# Reshaping an antibody against a Nipsnap family protein

The target is a Nipsnap family protein from Pseudomonadota: MNSTVEVLVYRLKPGEGAAFHDIMERISIPLHRSHGMRVIAFGRSVSDPDAYHLVRAYESVEHMTASQDAFYASADWRSGPREAIVARIESSLRSVLAMPEEALAALERATG

The starting binder is an antibody Fv: VH: EVQLVESGGGLVQPGGSLRLSCAASGYTISNNYMHWVRQAPGKGLEWVGMISPKEGLIRFNPNFKDRFTISADTSKNTAYLQMNSLRAEDTAVYYCATSEEIFIPLLYWGQGTLVTVSS VL: DIQMTQSPSSLSASVGDRVTITCKSSQSLFFQELYDNLLAWYQQKPGKAPKLLIYWASNLHSGVPSRFSGSGSGTDFTLTISSLQPEDFATYYCQQNFQYPRTFGQGTKVEIK

Predicted complex (target, then binder):
């Protein structure tokens, strides 16, 4: 009963943390959810206001690839928040792991 | 027409210092990313670092950050590479190069300036 | 650091030949937000600065002849010259723009004849 979990950390350009979070909260995360993506957690790092995390869950690596391909290729993404999001990112790091669904659900409830 | 002209290269003894300049014309450096890339004789390309004046962003190859600094004077449309504590292995042609976005590769290159570090 | 490994280090080919050069990165260069790979190819002739050929793995830079093409994704990339011309003898470099430091492959020297 393991889900595939992607942990993504963005390094944002200096001073962009607040504006990036506003875009994520008001536009990008709702768009993820409207496309059926499960967002577990997102936000600014407590230790670095210009580091930003995004945690998403999928049924499998194959499901993750297909879901992300469809989302990022979509007109909703390309004509929506993409420009504003990408303009504020300096670099990113991604790790993909397996997590028991019970643990993932608890994390999701805790981070909301 | 975009033109980048490096200057300040030459012969220097080990332990010495040099400041390289990259003067831009037809191109405004304040809104762009200015990079330094070097090439030792007969060798490949090595990224030294970059500056974005607008974004207040300076990044270095870790191999150089204690000895090299990058700066810009936007009023002169010029980027600088200050090199200190020079070693023989720093002998190279030093290019400046630019991009318009952080994820766009290097579009315009200068012709380079030779730095030779030898006794 | 992301290591970039090119193969071969050098090659000889005749005018008209199809030439392929490979570049392998030590980690994925795919940037999902742009839905593209942050890899570039440059051509450098002796005594000259490099020139951009390909950006984001497969996009031909303006003014570059159509015989040049790039392909690949993730960690494996290829530069192809479909019909080698005399002016194509040069050293070719790949470069990743995914993270710091920016890194280049060691180069591939293409000799005509």
């Amino acid at each position: 009963m393991n889900s595939t979990v992607e942990v993504l950390v963005y390094r944002l350009k200096p001073g962009e943390g607040a504006a990036f979070h506003d875009i994520m909260e008001r536009i990008s995360i709702p768009l993820h959810r409207s496309h059926g993506m499960r967002v577990i957690a997102f936000g600014r790092s407590v230790s670095d206001p210009d580091a930003y995390h995004l945690v998403r869950a999928y049924e499998s690596v194959e499901h993750m690839t297909a879901s992300q391909d469809a989302f990022y290729a979509s007109a909703d993404w390309r004509s929506g928040p993409r420009e504003a999001i990408v303009a504020r990112i300096e670099s990113s790091l991604r790790s993909v792991l397996a997590m028991p669904e019970e643990a993932l659900a608890a994390l999701e409830r805790a981070t909301g | 027409e975009v033109q980048l002209v490096e200057s300040g290269g030459g012969l220097v003894q080990p332990g010495g210092s040099l400041r390289l300049s990259c003067a831009a014309s037809g191109y405004t450096i304040s809104n762009n990313y200015m990079h330094w890339v070097r090439q030792a004789p007969g060798k490949g390309l090595e990224w030294v670092g970059m500056i974005s004046p607008k974004e207040g962003l300076i990044r270095f190859n870790p191999n150089f950050k204690d000895r090299f600094t990058i700066s810009a004077d936007t009023s002169k449309n010029t980027a600088y590479l200050q090199m200190n504590s020079l070693r023989a292995e720093d002998t190279a042609v030093y290019y400046c190069a630019t991009s318009e976005e952080i994820f766009i590769p290097l579009l315009y290159w200068g012709q380079g300036t030779l730095v030779t570090v030898s006794s | 650091d992301i290591q970039m490994t090119q193969s071969p280090s050098s090659l000889s080919a005749s005018v008209g030949d199809r030439v392929t050069i490979t570049c392998k990165s030590s980690q994925s260069l795919f940037f999902q937000e742009l839905y593209d790979n942050l890899l570039a190819w440059y051509q450098q002739k002796p005594g000259k600065a490099p020139k951009l050929l390909i950006y984001w793995a497969s996009n031909l830079h303006s003014g570059v002849p159509s015989r040049f093409s790039g392909s690949g994704s993730g960690t494996d990339f290829t530069l192809t010259i479909s019909s080698l011309q005399p002016e194509d003898f040069a050293t070719y470099y790949c470069q990743q723009n995914f993270q710091y430091p920016r890194t280049f492959g060691q180069g591939t020297k293409v000799e005509i004849k």

Residues are numbered sequentially along each chain. Antibody residues are marked heavy or light, and all others belong to the target.

At the start, the heavy chain meets a loop carrying Lys13 and Pro14, along with Val86, Ile89 and Glu90. Light CDR-L1 reaches from Val86 and Ile89 across to Tyr10 and the helical residues Asp69, Tyr72 and Trp77.

Every structure and outcome here is computed, and none is measured. Each mutant is compared with the parent, the best design so far.

## Heavy Ile102Thr

Is this mutant predicted to bind more strongly?

Result: Yes, it appears stronger. In CDR-H3, heavy Ile102 packs against Lys13 and Glu90, while threonine hydrogen-bonds to Lys13. Heavy Leu57 loses touch with Glu90. A small polar group probably suits these charged neighbors better than a hydrocarbon. This becomes the parent.

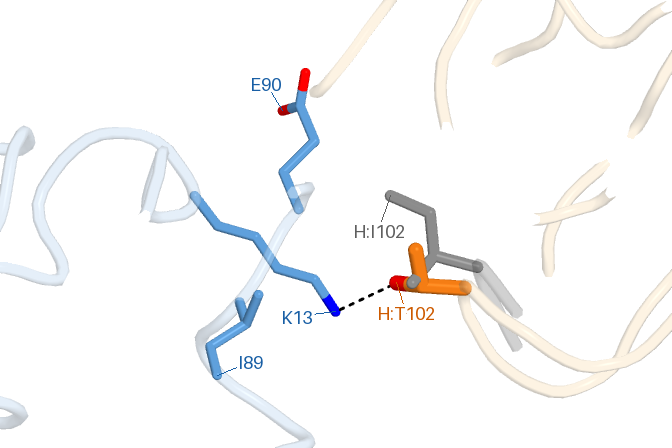
Heavy Ile102Thr beside Lys13, Ile89 and Glu90, with the old side chain gray, the new one orange and the target's residues blue. In every panel, a dashed line is a polar contact in that particular model; the discussion ignores those that don't recur across predictions.

## Heavy Glu55Asp, Leu57Arg and Leu107Arg

Is this mutant a worse binder than the parent?

Result: Yes, it is predicted to be far worse. In CDR-H2, heavy Arg57 gains a salt bridge to Glu90 but sits near positive Arg11. The shorter heavy Asp55 touches Pro14 and gives up glutamate's salt bridge to Lys13. Heavy Tyr33 and Thr102 also lose their hydrogen bonds to that lysine, and heavy position 107 has no steady contact either way. Letting go of Lys13 is a plausible cause.

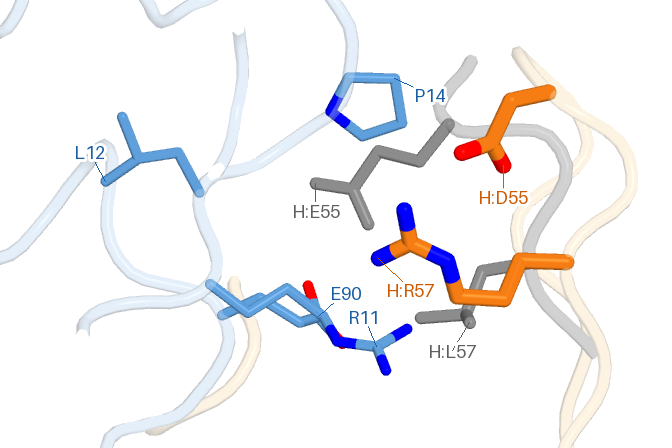
Heavy Leu57Arg and Glu55Asp near Arg11, Pro14 and Glu90, with the old binder laid onto the new pose.

## Light Tyr100Asn

Can I order this swap without worrying about losing binding?

Result: Binding is predicted to hold steady. The tyrosine in CDR-L3 rests against Glu90, which asparagine only grazes, so that packing seems dispensable. The parent stays.

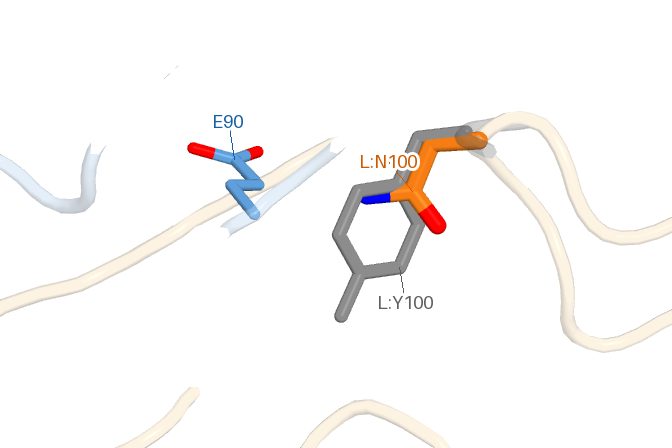
Light Tyr100Asn beside Glu90.

## Light Gln32Pro and Tyr100Phe

True or false: this mutant no longer binds as well as the parent.

Result: False; it is predicted to bind better. Light Gln32 hydrogen-bonds to Glu6, Arg56 and Tyr72. Proline gives up those bonds, keeps the packing on Tyr72 and adds Arg94. Next door, light Glu33 gains contact with Tyr72 and a salt bridge to Arg94. Light Phe100 leans on Glu90 as tyrosine does. Proline may settle CDR-L1 into a helpful shape, though neither swap is tested alone. Both carry forward.

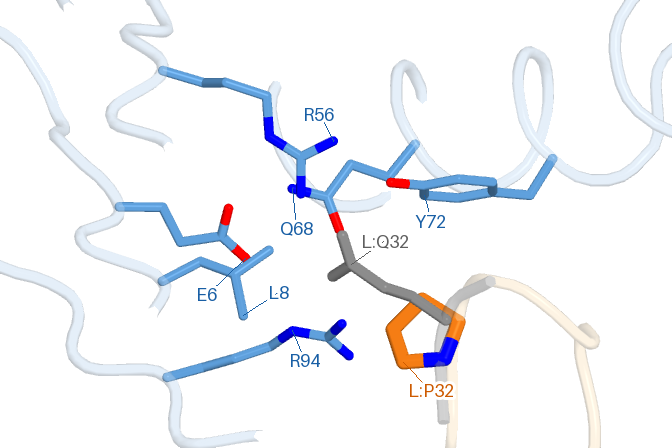
Light Gln32Pro among Glu6, Arg56, Tyr72 and Arg94.

## Heavy Leu57Arg and Ile104Thr, light Arg102Tyr

Is this trio predicted to strengthen binding?

Result: Yes, it appears stronger. Heavy Arg57 keeps leucine's contact with Pro14, lies against Lys13 despite their like charges, and forms a salt bridge to Glu90. The other two positions have no steady target contact before or after. Light Tyr35 picks up Tyr72, while heavy Thr102 loses its bond to Lys13.

Heavy Arg57 also appears in the much weaker mutant with heavy Glu55Asp, so its new bridge guarantees nothing by itself. All three swaps join the parent.

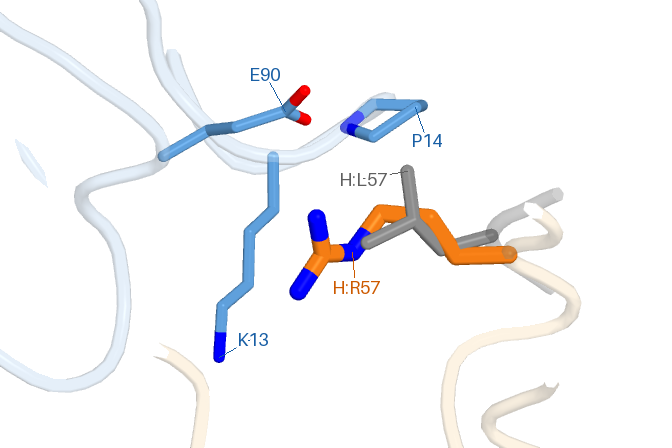
Heavy Leu57Arg beside Lys13, Pro14 and Glu90.

## Heavy Tyr33Asp and Arg59Lys, light Tyr35Leu

Do these swaps make a worse binder?

Result: No, predicted binding is about the same. Heavy Asp33 drops tyrosine's hydrogen bond to Lys13, but heavy Thr102 regains its own, perhaps compensating. Heavy Lys59 preserves the salt bridge to Glu90, and light Leu35 keeps Tyr72 and Ala73 while losing Asp69. The parent stays.

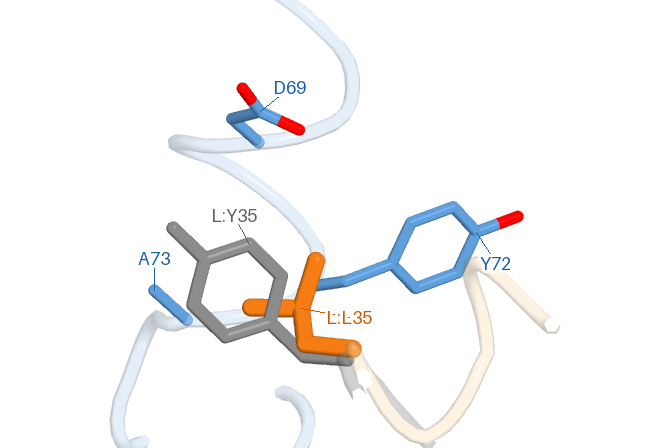
Light Tyr35Leu against Asp69, Tyr72 and Ala73.

## Heavy Glu101Tyr and Thr102Asp

Can I order this pair without risking binding?

Result: No, predicted binding drops sharply. Heavy Glu101 forms a salt bridge with Lys13, whereas tyrosine finds no steady partner. Heavy Asp102 takes over the bridge from a position where threonine only brushes the target. The acids may not be interchangeable, since this one sits near negative Glu90.

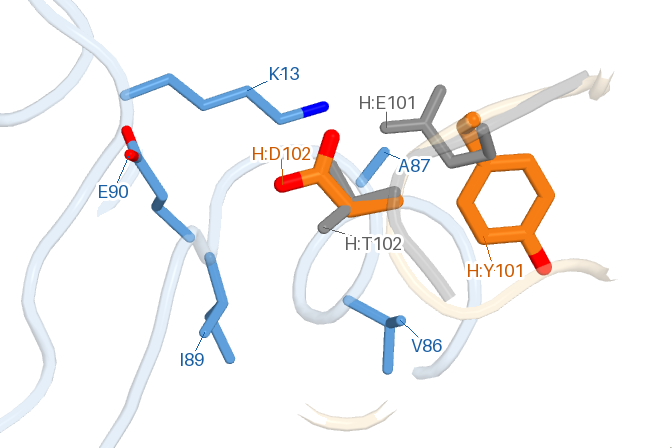
Heavy Thr102Asp and Glu101Tyr near Lys13, Ile89 and Glu90.

## Heavy Thr102Ser, light Phe31Asp and Glu33Asp

True or false: this mutant binds less well than the parent.

Result: True, it is predicted to bind far less well, and no reliable pose emerges. In the parent, heavy Thr102 contributes little contact, but light Phe31 covers Val86 and Ile89, and light Glu33 engages Tyr10, Tyr72, Trp77 and Arg94. Aspartate plausibly is too polar for the first job and too short for the second.

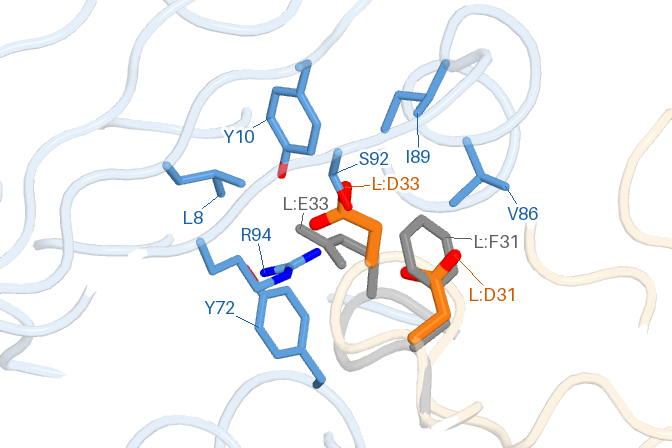
Light Glu33Asp and Phe31Asp laid onto the parent's pose, near Tyr10, Tyr72, Val86, Ile89 and Arg94.

## Light Pro32Leu

Is this mutant predicted to bind more strongly?

Result: No, it appears weaker. Leucine keeps proline's contacts with Tyr72 and Arg94 and adds Gln68, so the contacts don't explain the loss. A compact residue may suit the loop better.

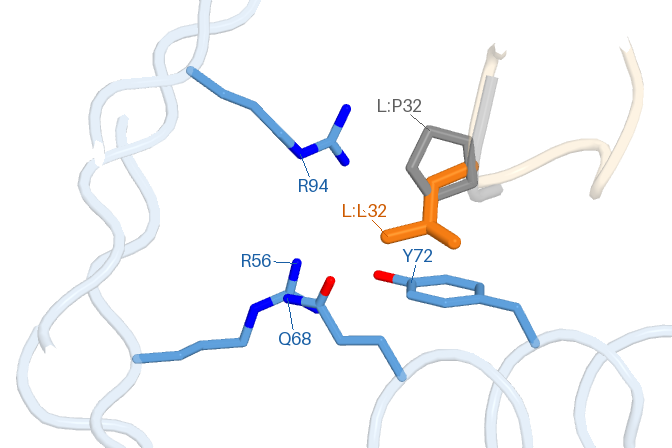
Light Pro32Leu beside Gln68, Tyr72 and Arg94.

## Heavy Arg57Gln, light Leu34Pro and Phe100Ile

Is this a worse binder than the parent?

Result: Yes, it is predicted to be much worse, with no dependable pose. Glutamine lacks the charge that pairs heavy Arg57 with Glu90. Proline replaces light Leu34, which rests on Val86, and could distort the loop. Light Phe100 only skims Glu90 in the parent. The blame cannot be divided among them.

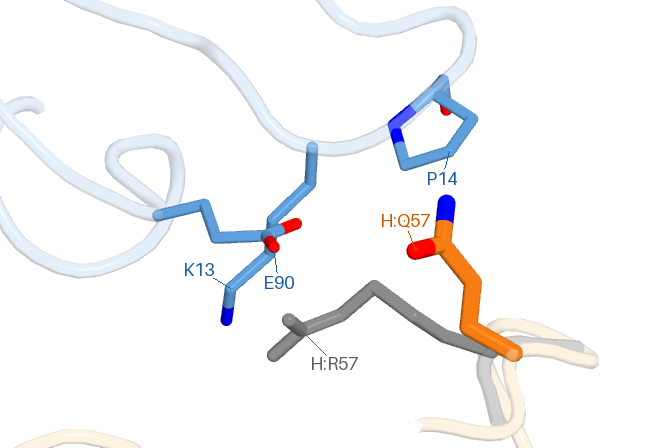
Heavy Arg57Gln laid onto the parent's pose, near Lys13, Pro14 and Glu90.

## Heavy Thr102Gln, light Pro32Ala and Tyr35Met

Can I order these swaps and expect to keep binding?

Result: Yes, predicted binding holds level. Heavy Gln102 turns a glancing contact into packing on Glu90 and a hydrogen bond to its backbone. Light Ala32 keeps Tyr72 but loses Arg94, and light Met35 matches tyrosine's contacts with Asp69, Tyr72 and Ala73. Small gains and losses may cancel. The parent stays.

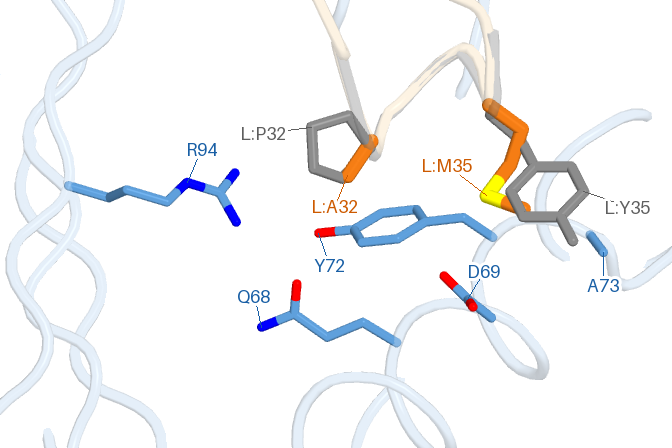
Light Tyr35Met and Pro32Ala near Asp69, Tyr72, Ala73 and Arg94.

## Heavy Thr102Tyr

True or false: this swap weakens binding.

Result: True, predicted binding is far weaker. The ring presses on Lys13 and Glu90, which threonine hardly touches. Heavy Arg57 gains a hydrogen bond to the Pro14 backbone but loses its bridge to Glu90, and heavy Glu55 stops packing on Lys13. The bulk seems to disturb this charged cluster.

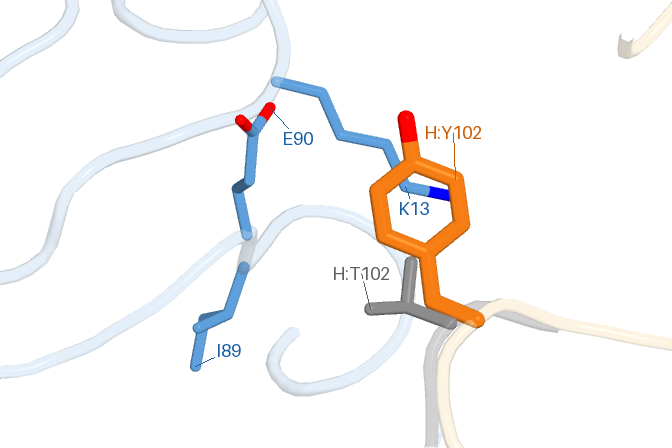
Heavy Thr102Tyr beside Lys13, Ile89 and Glu90.

## Heavy Glu101Asp, light Phe100Thr

Is this pair predicted to bind more strongly?

Result: No, it appears much weaker. Heavy Asp101 retains the bridge to Lys13, but heavy Glu55 loses its own and heavy Arg57 no longer packs there. Light Thr100 loses phenylalanine's faint contact with Glu90. New contacts with Ala87 and Arg82 don't compensate. The shorter acid may pull Lys13 away from CDR-H2, though either swap could be responsible.

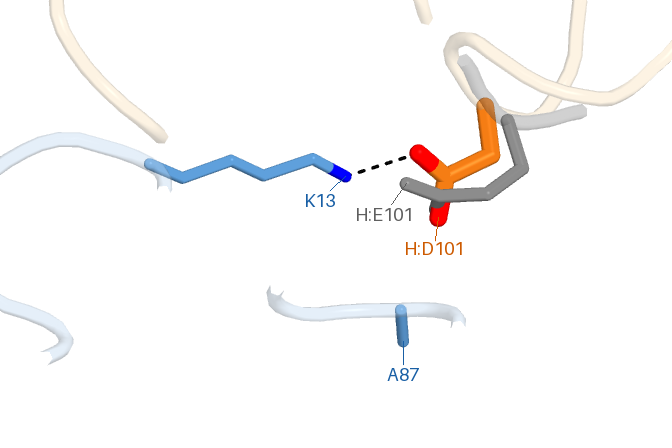
Heavy Glu101Asp near Lys13 and Ala87.

## Heavy Phe103His, light Phe100Val

Does this pair make a worse binder?

Result: Yes, far worse by prediction. Heavy Phe103 lies across Val86, Ile89 and Glu90. Histidine trades that packing for a hydrogen bond to the Ile89 backbone, probably a poor exchange on a greasy patch. Light Val100 makes no steady contact, and light Pro32 and Glu33 both lose Arg94.

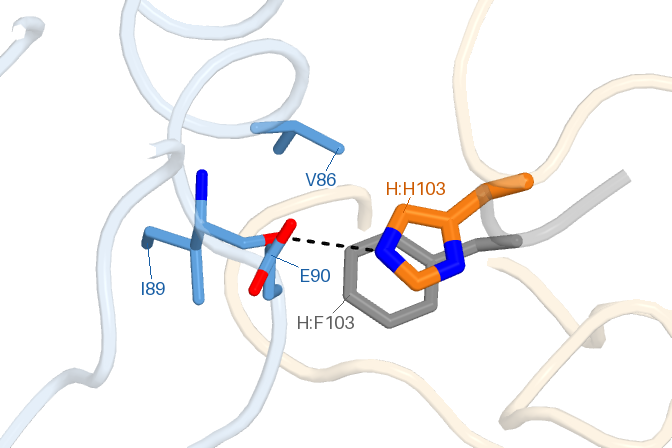
Heavy Phe103His against Val86, Ile89 and Glu90.

## Heavy Arg57Asn and Phe103Val, light Pro32Phe

Can I order this mutant without fear of losing binding?

Result: No, a steep drop is predicted, and the pose is uncertain. Asparagine cannot replace heavy Arg57's salt bridge, valine offers less surface than heavy Phe103, and light Phe32 may crowd proline's place beside Tyr72 and Arg94. Any of these could contribute.

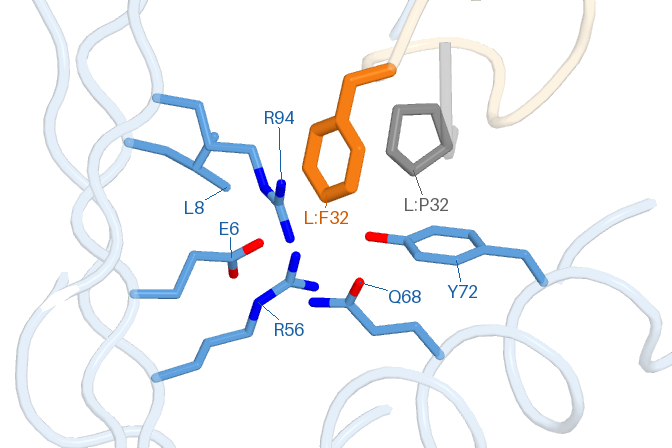
Light Pro32Phe among Gln68, Tyr72 and Arg94.

## Heavy Phe103Ile

True or false: this mutant binds less well than the parent.

Result: True, predicted binding falls a long way. Isoleucine keeps Val86 but loses Ile89 and Glu90, while heavy Glu55 loses its bridge to Lys13 and heavy Arg57 its packing there. Being hydrophobic is apparently not enough, and the ring's breadth seems to matter.

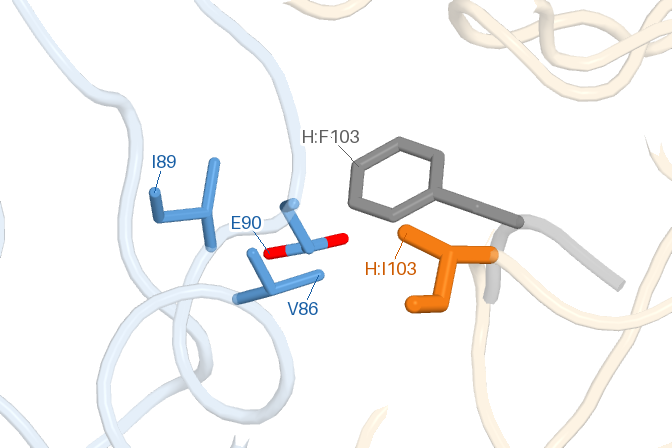
Heavy Phe103Ile against Val86, Ile89 and Glu90.

## What this target wants

The best design combines heavy Leu57Arg, Ile102Thr and Ile104Thr with light Gln32Pro, Tyr100Phe and Arg102Tyr. It is predicted to bind far better than the start, with a confidently modelled interface.

Its sequence is: VH: EVQLVESGGGLVQPGGSLRLSCAASGYTISNNYMHWVRQAPGKGLEWVGMISPKEGRIRFNPNFKDRFTISADTSKNTAYLQMNSLRAEDTAVYYCATSEETFTPLLYWGQGTLVTVSS VL: DIQMTQSPSSLSASVGDRVTITCKSSQSLFFPELYDNLLAWYQQKPGKAPKLLIYWASNLHSGVPSRFSGSGSGTDFTLTISSLQPEDFATYYCQQNFQFPYTFGQGTKVEIK

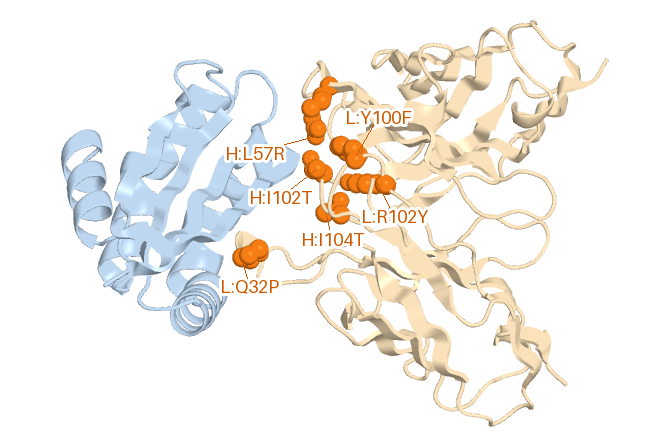
The final complex, with the target pale blue, the binder pale orange and side chains that differ from the start as orange spheres.

The predictions favor charged partners for Lys13 and Glu90: glutamates at heavy 55 and 101 for the lysine, and positive side chains at heavy 57 and 59 for the glutamate. Heavy 102, beside both, does best as threonine, with glutamine tolerated in combination.

Over Val86 and Ile89 they favor hydrophobic cover, most clearly phenylalanine at heavy 103, supported by light Phe31 and Leu34. Light Glu33 ties together Tyr10, Tyr72, Trp77 and Arg94, with a compact residue such as proline at light 32. Light 35 appears to accept several sizeable hydrophobic side chains.

The clearest things to avoid are tyrosine at heavy 102, leucine at light 32 and losing the ring at heavy 103. Shortening the key glutamates, or placing isoleucine, threonine or valine at light 100, also accompanies much weaker predicted binding, though only alongside other swaps.